The target was a Clostridium nucleotidyltransferase substrate binding protein of the HI0074 family.

Target sequence: MNSLNNERLKYISISMQDVIKDLDEIISIYDSQPIVIQKHLEQSFRTSFLQYKELLGNYMSQCLKILAISVNKITYADAIELCIKEEFLPKNEIVLYKTLSKFRNDTAHVYKKPPFKVLIEFYKEHRDFLINIIKTINSVIKKG

Starting nanobody, numbered sequentially along the chain: EVQLVESGGGLVQAGGSLRLSCVASGIPIDDDFMAWYRQPPGNERDWVATIVLEVTLYADSVKGRFTVSRDNAKNTLYLQMNSLEPEDTATYYCWDQDNDIWGQGTLVTVSS

Co-folded model of the target and the binder:
């Protein structure tokens, strides 16, 4: 594994950890805030949550490049399965990865994107899954 | 023609149960991001439950009482509603995010 890939992976891991910290902080203070502030926190939560998704996509792109596979020649589901098989992703349920991919940042219609309540419930129930991805990335870095 | 059709609504006593169905035609709903929403009289449409593949999520107000499920062979989304309360009175809508379509809704009335 070349050193450039390790530096990129470290950046992704640290950035994902920062996202987790931000999401946890928003949850911890949300209920105690006035409605105006809650609306800002909802937007911040959505933005940070979607940043985690982008970082995961960037990581998978790096993994596919190491495997010499073009992103355009593989489906998302097959890419996830391959990354799990190659130990680039934890052996968590593939359904959770697919669920993440379905959270869209679409501003065309308010009902086209999941509301804040859906995102926060997913995060509360599956925070450990998101942490396991970071731990696996750190393990990949150490093996390099 | 692509559509979602809800059914199973009606009048039920508090503490009772209902099962709503949402039958899709013209599109497969396999693995789609689908949800149930409800609109109480005079209020905004509010999220109830979501299913993506086999992952389910619920609003706090319905956790433990409602169960969302999907039968891909029948192309149908379900909402099992138990221990119904008068506050559950609403028109219930199903939504398929992947295709951005809504059903017409089915009315549920819970009497005290």
């Amino acid at each position: 594994m070349n050193s450039l890939n390790n530096e990129r992976l470290k950046y992704i891991s640290i950035s994902m950890q920062d996202v987790i910290k931000d999401l946890d902080e928003i949850i911890s203070i949300y209920d105690s805030q006035p409605i105006v502030i809650q609306k800002h926190l909802e937007q911040s939560f959505r933005t940070s949550f979607l940043q985690y998704k982008e970082l995961l996509g960037n990581y998978m792109s790096q993994c596919l490049k190491i495997l010499a596979i073009s992103v355009n020649k593989i489906t998302y589901a097959d890419a996830i399965e391959l990354c799990i098989k190659e130990e680039f992703l934890p052996k968590n349920e593939i359904v959770l990865y697919k669920t993440l991919s379905k959270f869209r940042n679409d501003t065309a219609h308010v009902y086209k994107k999941p509301p804040f309540k859906v995102l926060i419930e997913f995060y509360k129930e599956h925070r450990d899954f998101l942490i396991n991805i970071i731990k696996t990335i750190n393990s990949v870095i150490k093996k390099g | 023609e692509v559509q979602l059709v809800e059914s199973g609504g009606g009048l039920v006593q508090a503490g009772g149960s209902l099962r709503l169905s949402c039958v899709a035609s013209g599109i497969p709903i396999d693995d789609d991001f689908m949800a149930w929403y409800r609109q109480p009289p005079g209020n905004e449409r509010d999220w109830v439950a979501t299913i993506v593949l086999e992952v389910t999520l619920y609003a706090d107000s319905v956790k433990g009482r409602f169960t969302v499920s999907r039968d891909n062979a029948k192309n149908t989304l379900y909402l099992q509603m138990n221990s119904l309360e008068p506050e559950d009175t609403a028109t219930y809508y199903c939504w398929d995010q992947d295709n951005d379509i809504w059903g017409q809704g089915t009315l549920v009335t819970v009497s005290s």

Every structure and binding outcome described here was computed rather than measured.

Compared with the starting design, p.Thr50Ile in the binder's CDR2 was computed to be flat for binding. Neither version could be placed reliably on the target, so no contacts explained the result. The starting design remained the current lead.

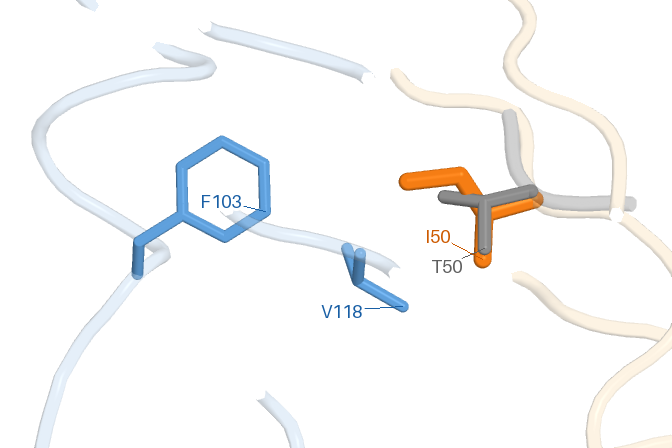
Binder mutation p.Thr50Ile with target Phe103 and Val118, showing the old side chain in gray, the new one in orange and target residues in blue. Dashes in these pictures mark polar contacts in a single prediction; only those that persist from model to model count as bonds in the text.

Introducing p.Asp100Trp into CDR3 left the predicted affinity about the same. Where the aspartate had no dependable placement, the tryptophan lay against target Tyr111 and Lys112. This contact brought no evident gain, and the mutation was not kept.

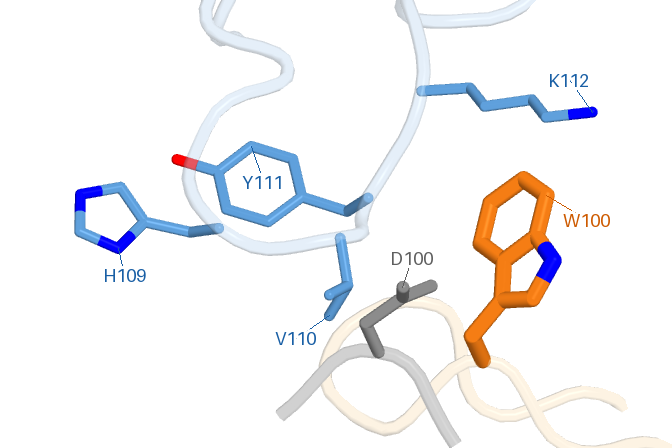
Binder mutation p.Asp100Trp with target His109, Val110, Tyr111 and Lys112.

For the CDR3 variant p.Trp95Glu, binding was expected to be stronger than the current lead's. The tryptophan version had no reliable binding position, and the glutamate made no consistent contact with the target, so direct contacts did not explain the gain. This variant became the current lead.

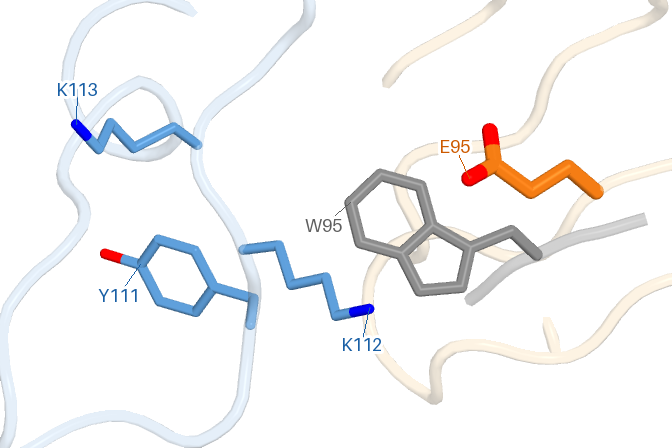
Binder mutation p.Trp95Glu with target Tyr111, Lys112 and Lys113.

The p.Gln97Tyr variant, also in CDR3, was predicted to bind far more strongly than the current lead. The glutamine had only grazed the target loop from Lys112 to Pro115. The tyrosine rested against target Thr107, Lys112 and Pro115 and hydrogen-bonded to the backbone of Lys112 and Lys113, while binder Asp46 gained a salt bridge to target Lys117. A rigid ring with a hydroxyl at its tip probably suited a loop offering both nonpolar surface and backbone polar groups. The mutation was carried forward.

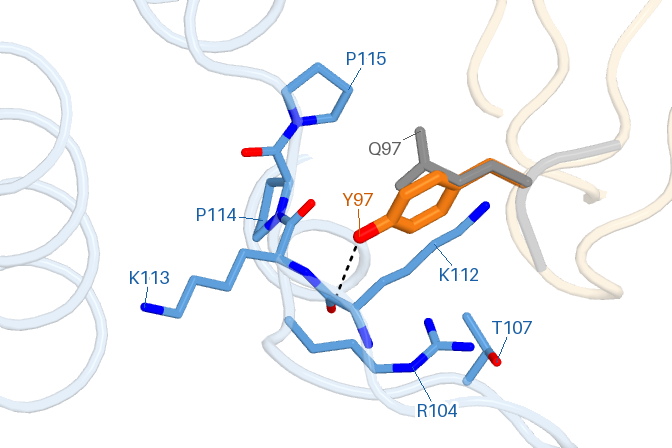
Binder mutation p.Gln97Tyr with target Thr107, Lys112, Lys113 and Pro115.

The computed verdict on p.Val52Gln in CDR2 was greatly reduced binding. The valine had sat against target Thr99 and Lys102, but with glutamine the binder could no longer be positioned reliably. A flexible polar side chain was probably a poor substitute for a compact hydrophobic one, and valine stayed.

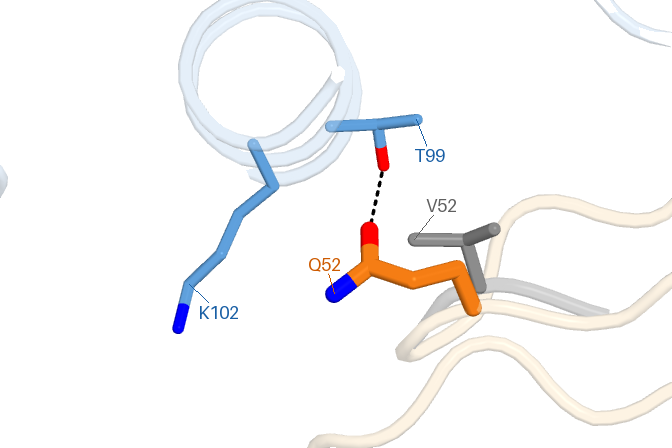
Binder mutation p.Val52Gln with target Thr99 and Lys102.

Against the current lead, p.Tyr97Asn was computed to be negative for binding. The asparagine only brushed target Lys112, giving up the tyrosine's packing and its hydrogen bonds to the loop backbone. Although an amide can hydrogen-bond, this one seemed too short to take the ring's place. Tyrosine was retained.

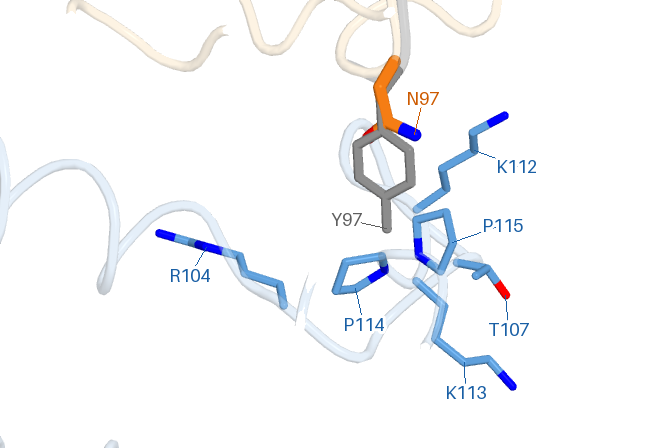
Binder mutation p.Tyr97Asn with target Thr107, Lys112, Lys113 and Pro115.

Introducing p.Asp31Ala into CDR1 kept the predicted affinity roughly where it was. Both residues hydrogen-bonded to target Lys102 through their own backbone, which probably explained why the carboxylate was dispensable. The current lead was unchanged.

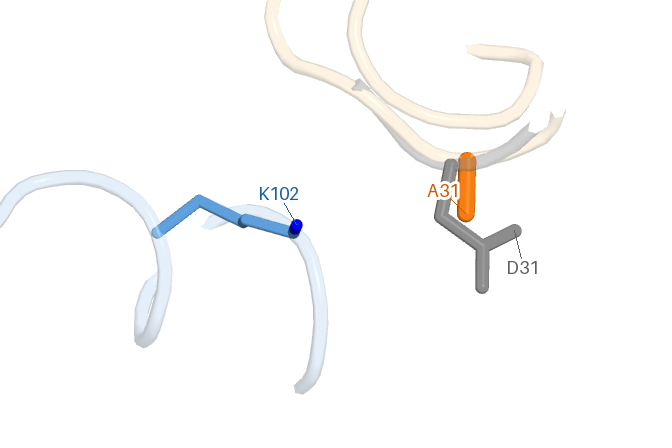
Binder mutation p.Asp31Ala with target Lys102.

For p.Tyr97Asp, binding was expected to be weaker than the current lead's. Like asparagine, aspartate replaced the tyrosine's packing and hydrogen bonds with a glancing contact to target Lys112. Binder Val55 also lost touch with target Val95. A negative charge near the loop's lysines apparently could not make up for lost size and reach, and the variant was set aside.

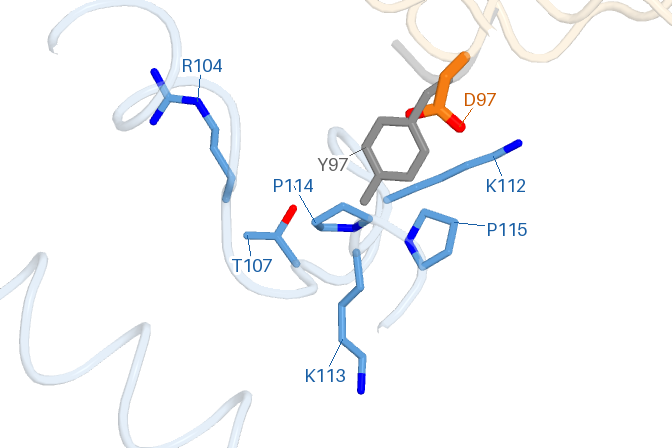
Binder mutation p.Tyr97Asp with target Thr107, Lys112, Lys113 and Pro115.

The CDR2 variant p.Leu57Trp was predicted to bind far more weakly than the current lead. The leucine had nestled against target Glu121 and Phe122, whereas the tryptophan met Thr99, Phe103, Val118 and Phe122, and the whole binder shifted. Binder Phe33 traded target Val118 for Lys102 and Pro114, binder Trp47 traded target Glu121 for Pro115, and binder Asp46 lost its salt bridge to target Lys117. The large ring probably could not fit without disturbing the rest of the interface, despite its own wider contacts. Leucine stayed.

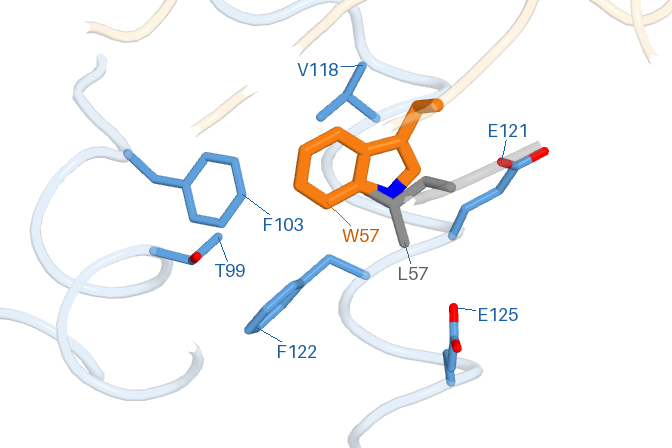
Binder mutation p.Leu57Trp with target Thr99, Phe103, Val118, Glu121 and Phe122.

The computed verdict on p.Glu54Asn in CDR2 was essentially unchanged binding. Both side chains only skimmed target Val95, suggesting a peripheral position where charge mattered little. The mutation was not adopted.

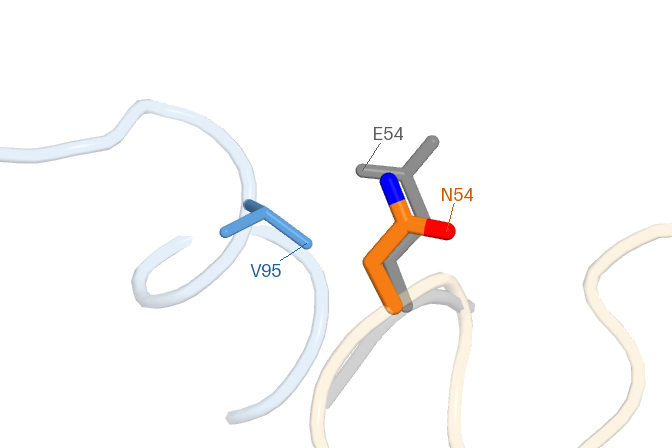
Binder mutation p.Glu54Asn with target Val95.

Relative to the current lead, p.Asp100Arg was computed to be negative for binding. The aspartate by now formed a salt bridge with target Lys112, while the arginine lay against target Val110 instead. Neutral tryptophan had been tolerated here, though in an earlier design, so the cost may have come from placing a positive charge near lysine as well as from losing the bridge. Aspartate was kept.

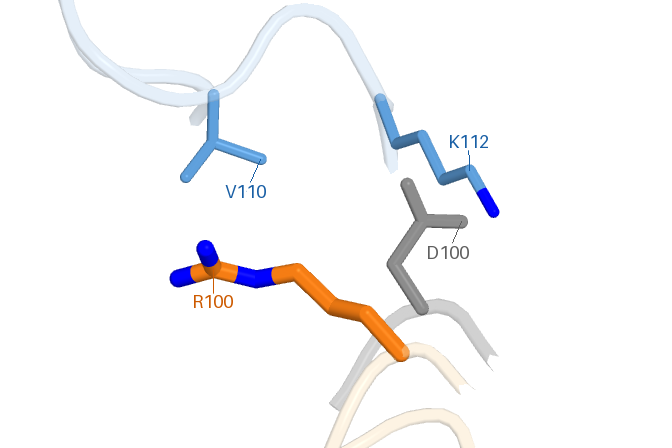
Binder mutation p.Asp100Arg with target Val110 and Lys112.

Introducing p.Leu53Pro into CDR2 raised the predicted affinity. The leucine had touched target Val95 and Lys98, while the proline settled against Lys98, Thr99 and Lys102 on the same helix. Neighboring binder Val52 gained a backbone hydrogen bond to target Thr99 and contact with target Phe103, although binder Phe33 lost contact with target Val118. Proline restricts the backbone, and it may have held CDR2 in a shape that matched the helix more closely. This variant became the current lead.

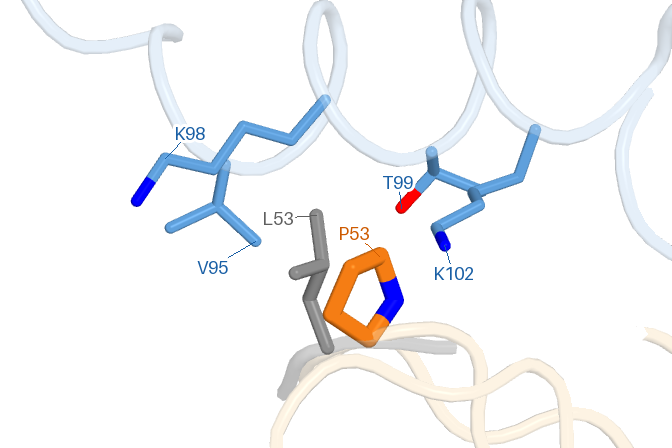
Binder mutation p.Leu53Pro with target Val95, Lys98, Thr99 and Lys102.

For p.Leu57His, binding was expected to be far weaker than the current lead's. Leucine's fit against target Glu121 and Phe122 gave way to a complex with no dependable arrangement. Together with the tryptophan result, this suggested that the site preferred a medium-sized aliphatic side chain to a flat ring, whether large or small and polar. Leucine again stayed.

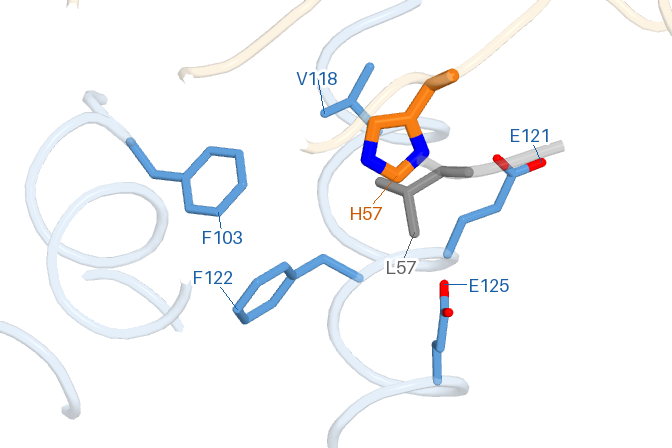
Binder mutation p.Leu57His with target Phe103, Val118, Glu121 and Phe122.

The p.Glu95Gln variant was predicted to bind on par with the current lead. In that lead, binder Glu95 formed a salt bridge with target Lys112. The glutamine made no lasting target contact, while binder Tyr97 picked up contact with target Pro115. The charge therefore seemed dispensable when side-chain length was preserved, but with no gain, glutamate remained.

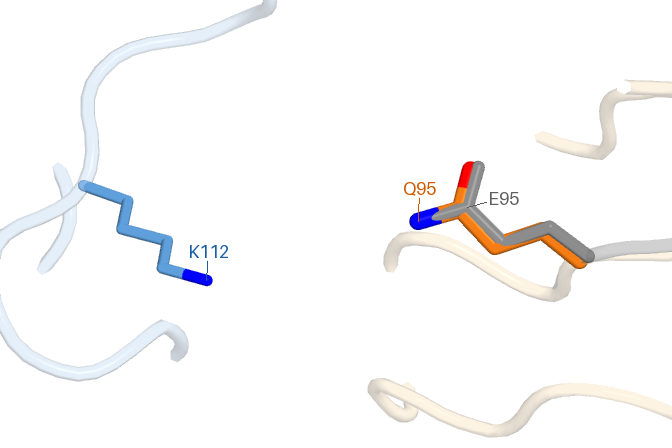
Binder mutation p.Glu95Gln with target Lys112.

The computed verdict on p.Phe33Ile in CDR1 was sharply reduced binding. The phenylalanine had rested on target Phe103, whereas the isoleucine touched Lys102 instead. In the binder's CDR2, Val52 also lost target Phe103, and Pro53 lost target Lys98 and Thr99. A new contact between binder Tyr97 and target Pro114 did not compensate. The ring appeared both to supply an aromatic pairing and to help seat CDR2, and it was retained.

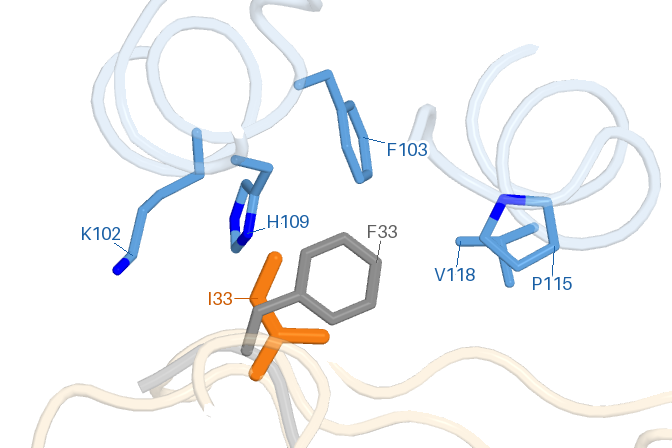
Binder mutation p.Phe33Ile with target Lys102 and Phe103.

Compared with the current lead, p.Val52Ile was computed to be flat for binding. Isoleucine preserved valine's backbone hydrogen bond to target Thr99 and its packing against Thr99, Lys102 and Phe103, although binder Pro53 lost contact with that threonine. In contrast to glutamine, a slightly larger branched hydrophobic residue seemed acceptable here. It was not carried forward.

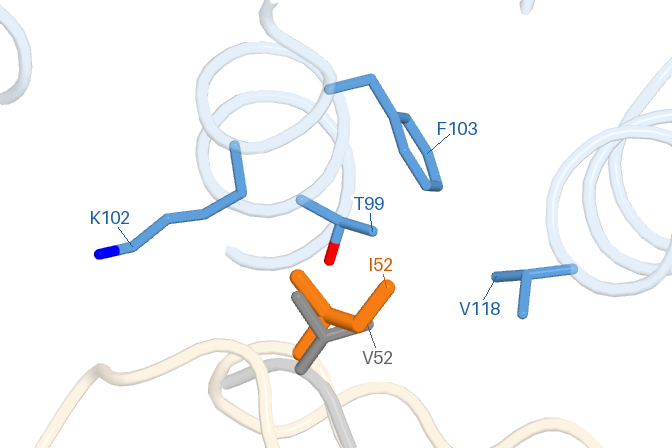
Binder mutation p.Val52Ile with target Thr99, Lys102 and Phe103.

Introducing p.Glu95Asp lowered the predicted affinity. The salt bridge to target Lys112 dwindled to a faint contact, although binder Phe33 regained target Val118. Since glutamine had also lost the bridge without penalty, the shorter side chain was a likelier cause than the missing ion pair alone. Glutamate was kept.

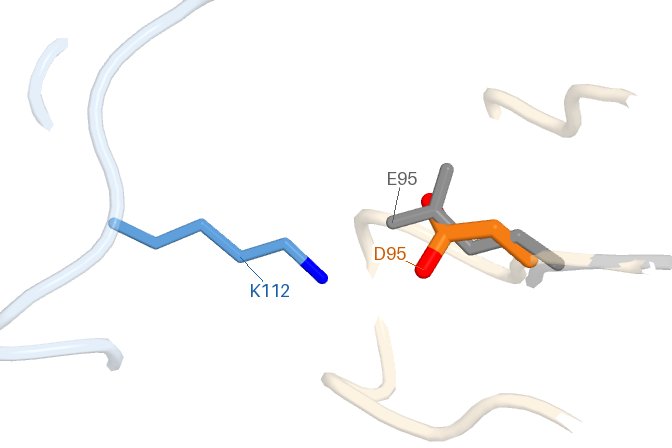
Binder mutation p.Glu95Asp with target Lys112.

For the CDR1 variant p.Asp32Gln, binding was expected to match the current lead's. Both residues made only marginal contact with target Lys102, and binder Tyr97 gained contact with target Pro114 to no evident benefit. This position seemed to contribute little, and the mutation was not adopted.

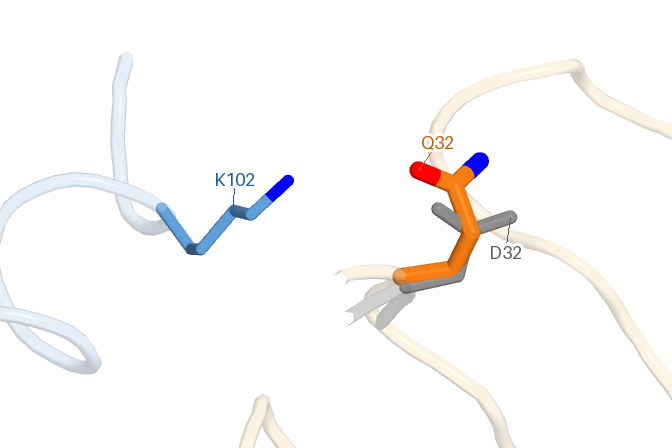
Binder mutation p.Asp32Gln with target Lys102.

The best design overall combined p.Leu53Pro, p.Trp95Glu and p.Gln97Tyr. It was predicted to bind far better than the starting nanobody, with a confidently modelled interface.

Final sequence: EVQLVESGGGLVQAGGSLRLSCVASGIPIDDDFMAWYRQPPGNERDWVATIVPEVTLYADSVKGRFTVSRDNAKNTLYLQMNSLEPEDTATYYCEDYDNDIWGQGTLVTVSS

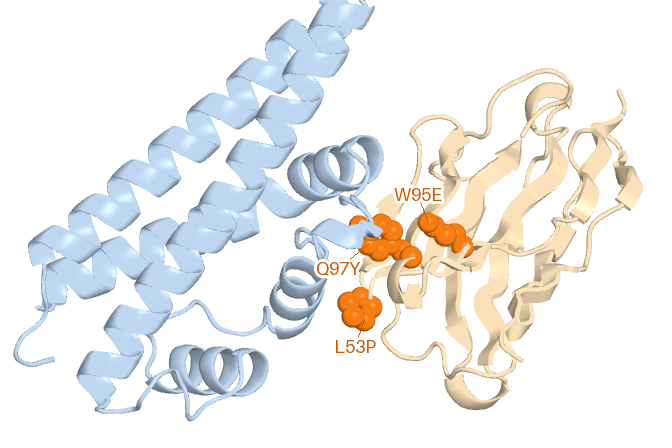
The whole final complex, with the target in pale blue, the binder in pale orange and the side chains that differ from the start as orange spheres.

On the target surface formed by Lys98, Thr99, Lys102 and Phe103, the predictions favored close nonpolar packing: phenylalanine at binder position 33, valine or isoleucine at 52, and proline at 53. Against target Glu121 and Phe122, they favored leucine at binder position 57. At the target's Lys112 and Lys113, they favored tyrosine at binder position 97, which combined packing with hydrogen bonds to the loop backbone, supported by glutamate or glutamine at 95 and aspartate over arginine at 100.

Several unmutated binder residues completed the modelled interface, so their preferences remained untested. Framework Trp47 lay against target Lys117, Val118 and Glu121, and binder Val55 against target Thr99. Binder Lys63 formed salt bridges with target Glu121 and Glu125, and binder Asp98 with target Lys102, while binder Asp60 sat close to the like charge of target Glu121.

Binder positions 31, 32 and 54 each tolerated the loss of an acidic side chain. The predictions argued against removing the ring at binder position 33, putting polar glutamine at 52, using tryptophan or histidine at 57, placing bulky tryptophan or short aspartate at 95, using small polar residues at 97, and bringing a positive charge toward target Lys112 from position 100.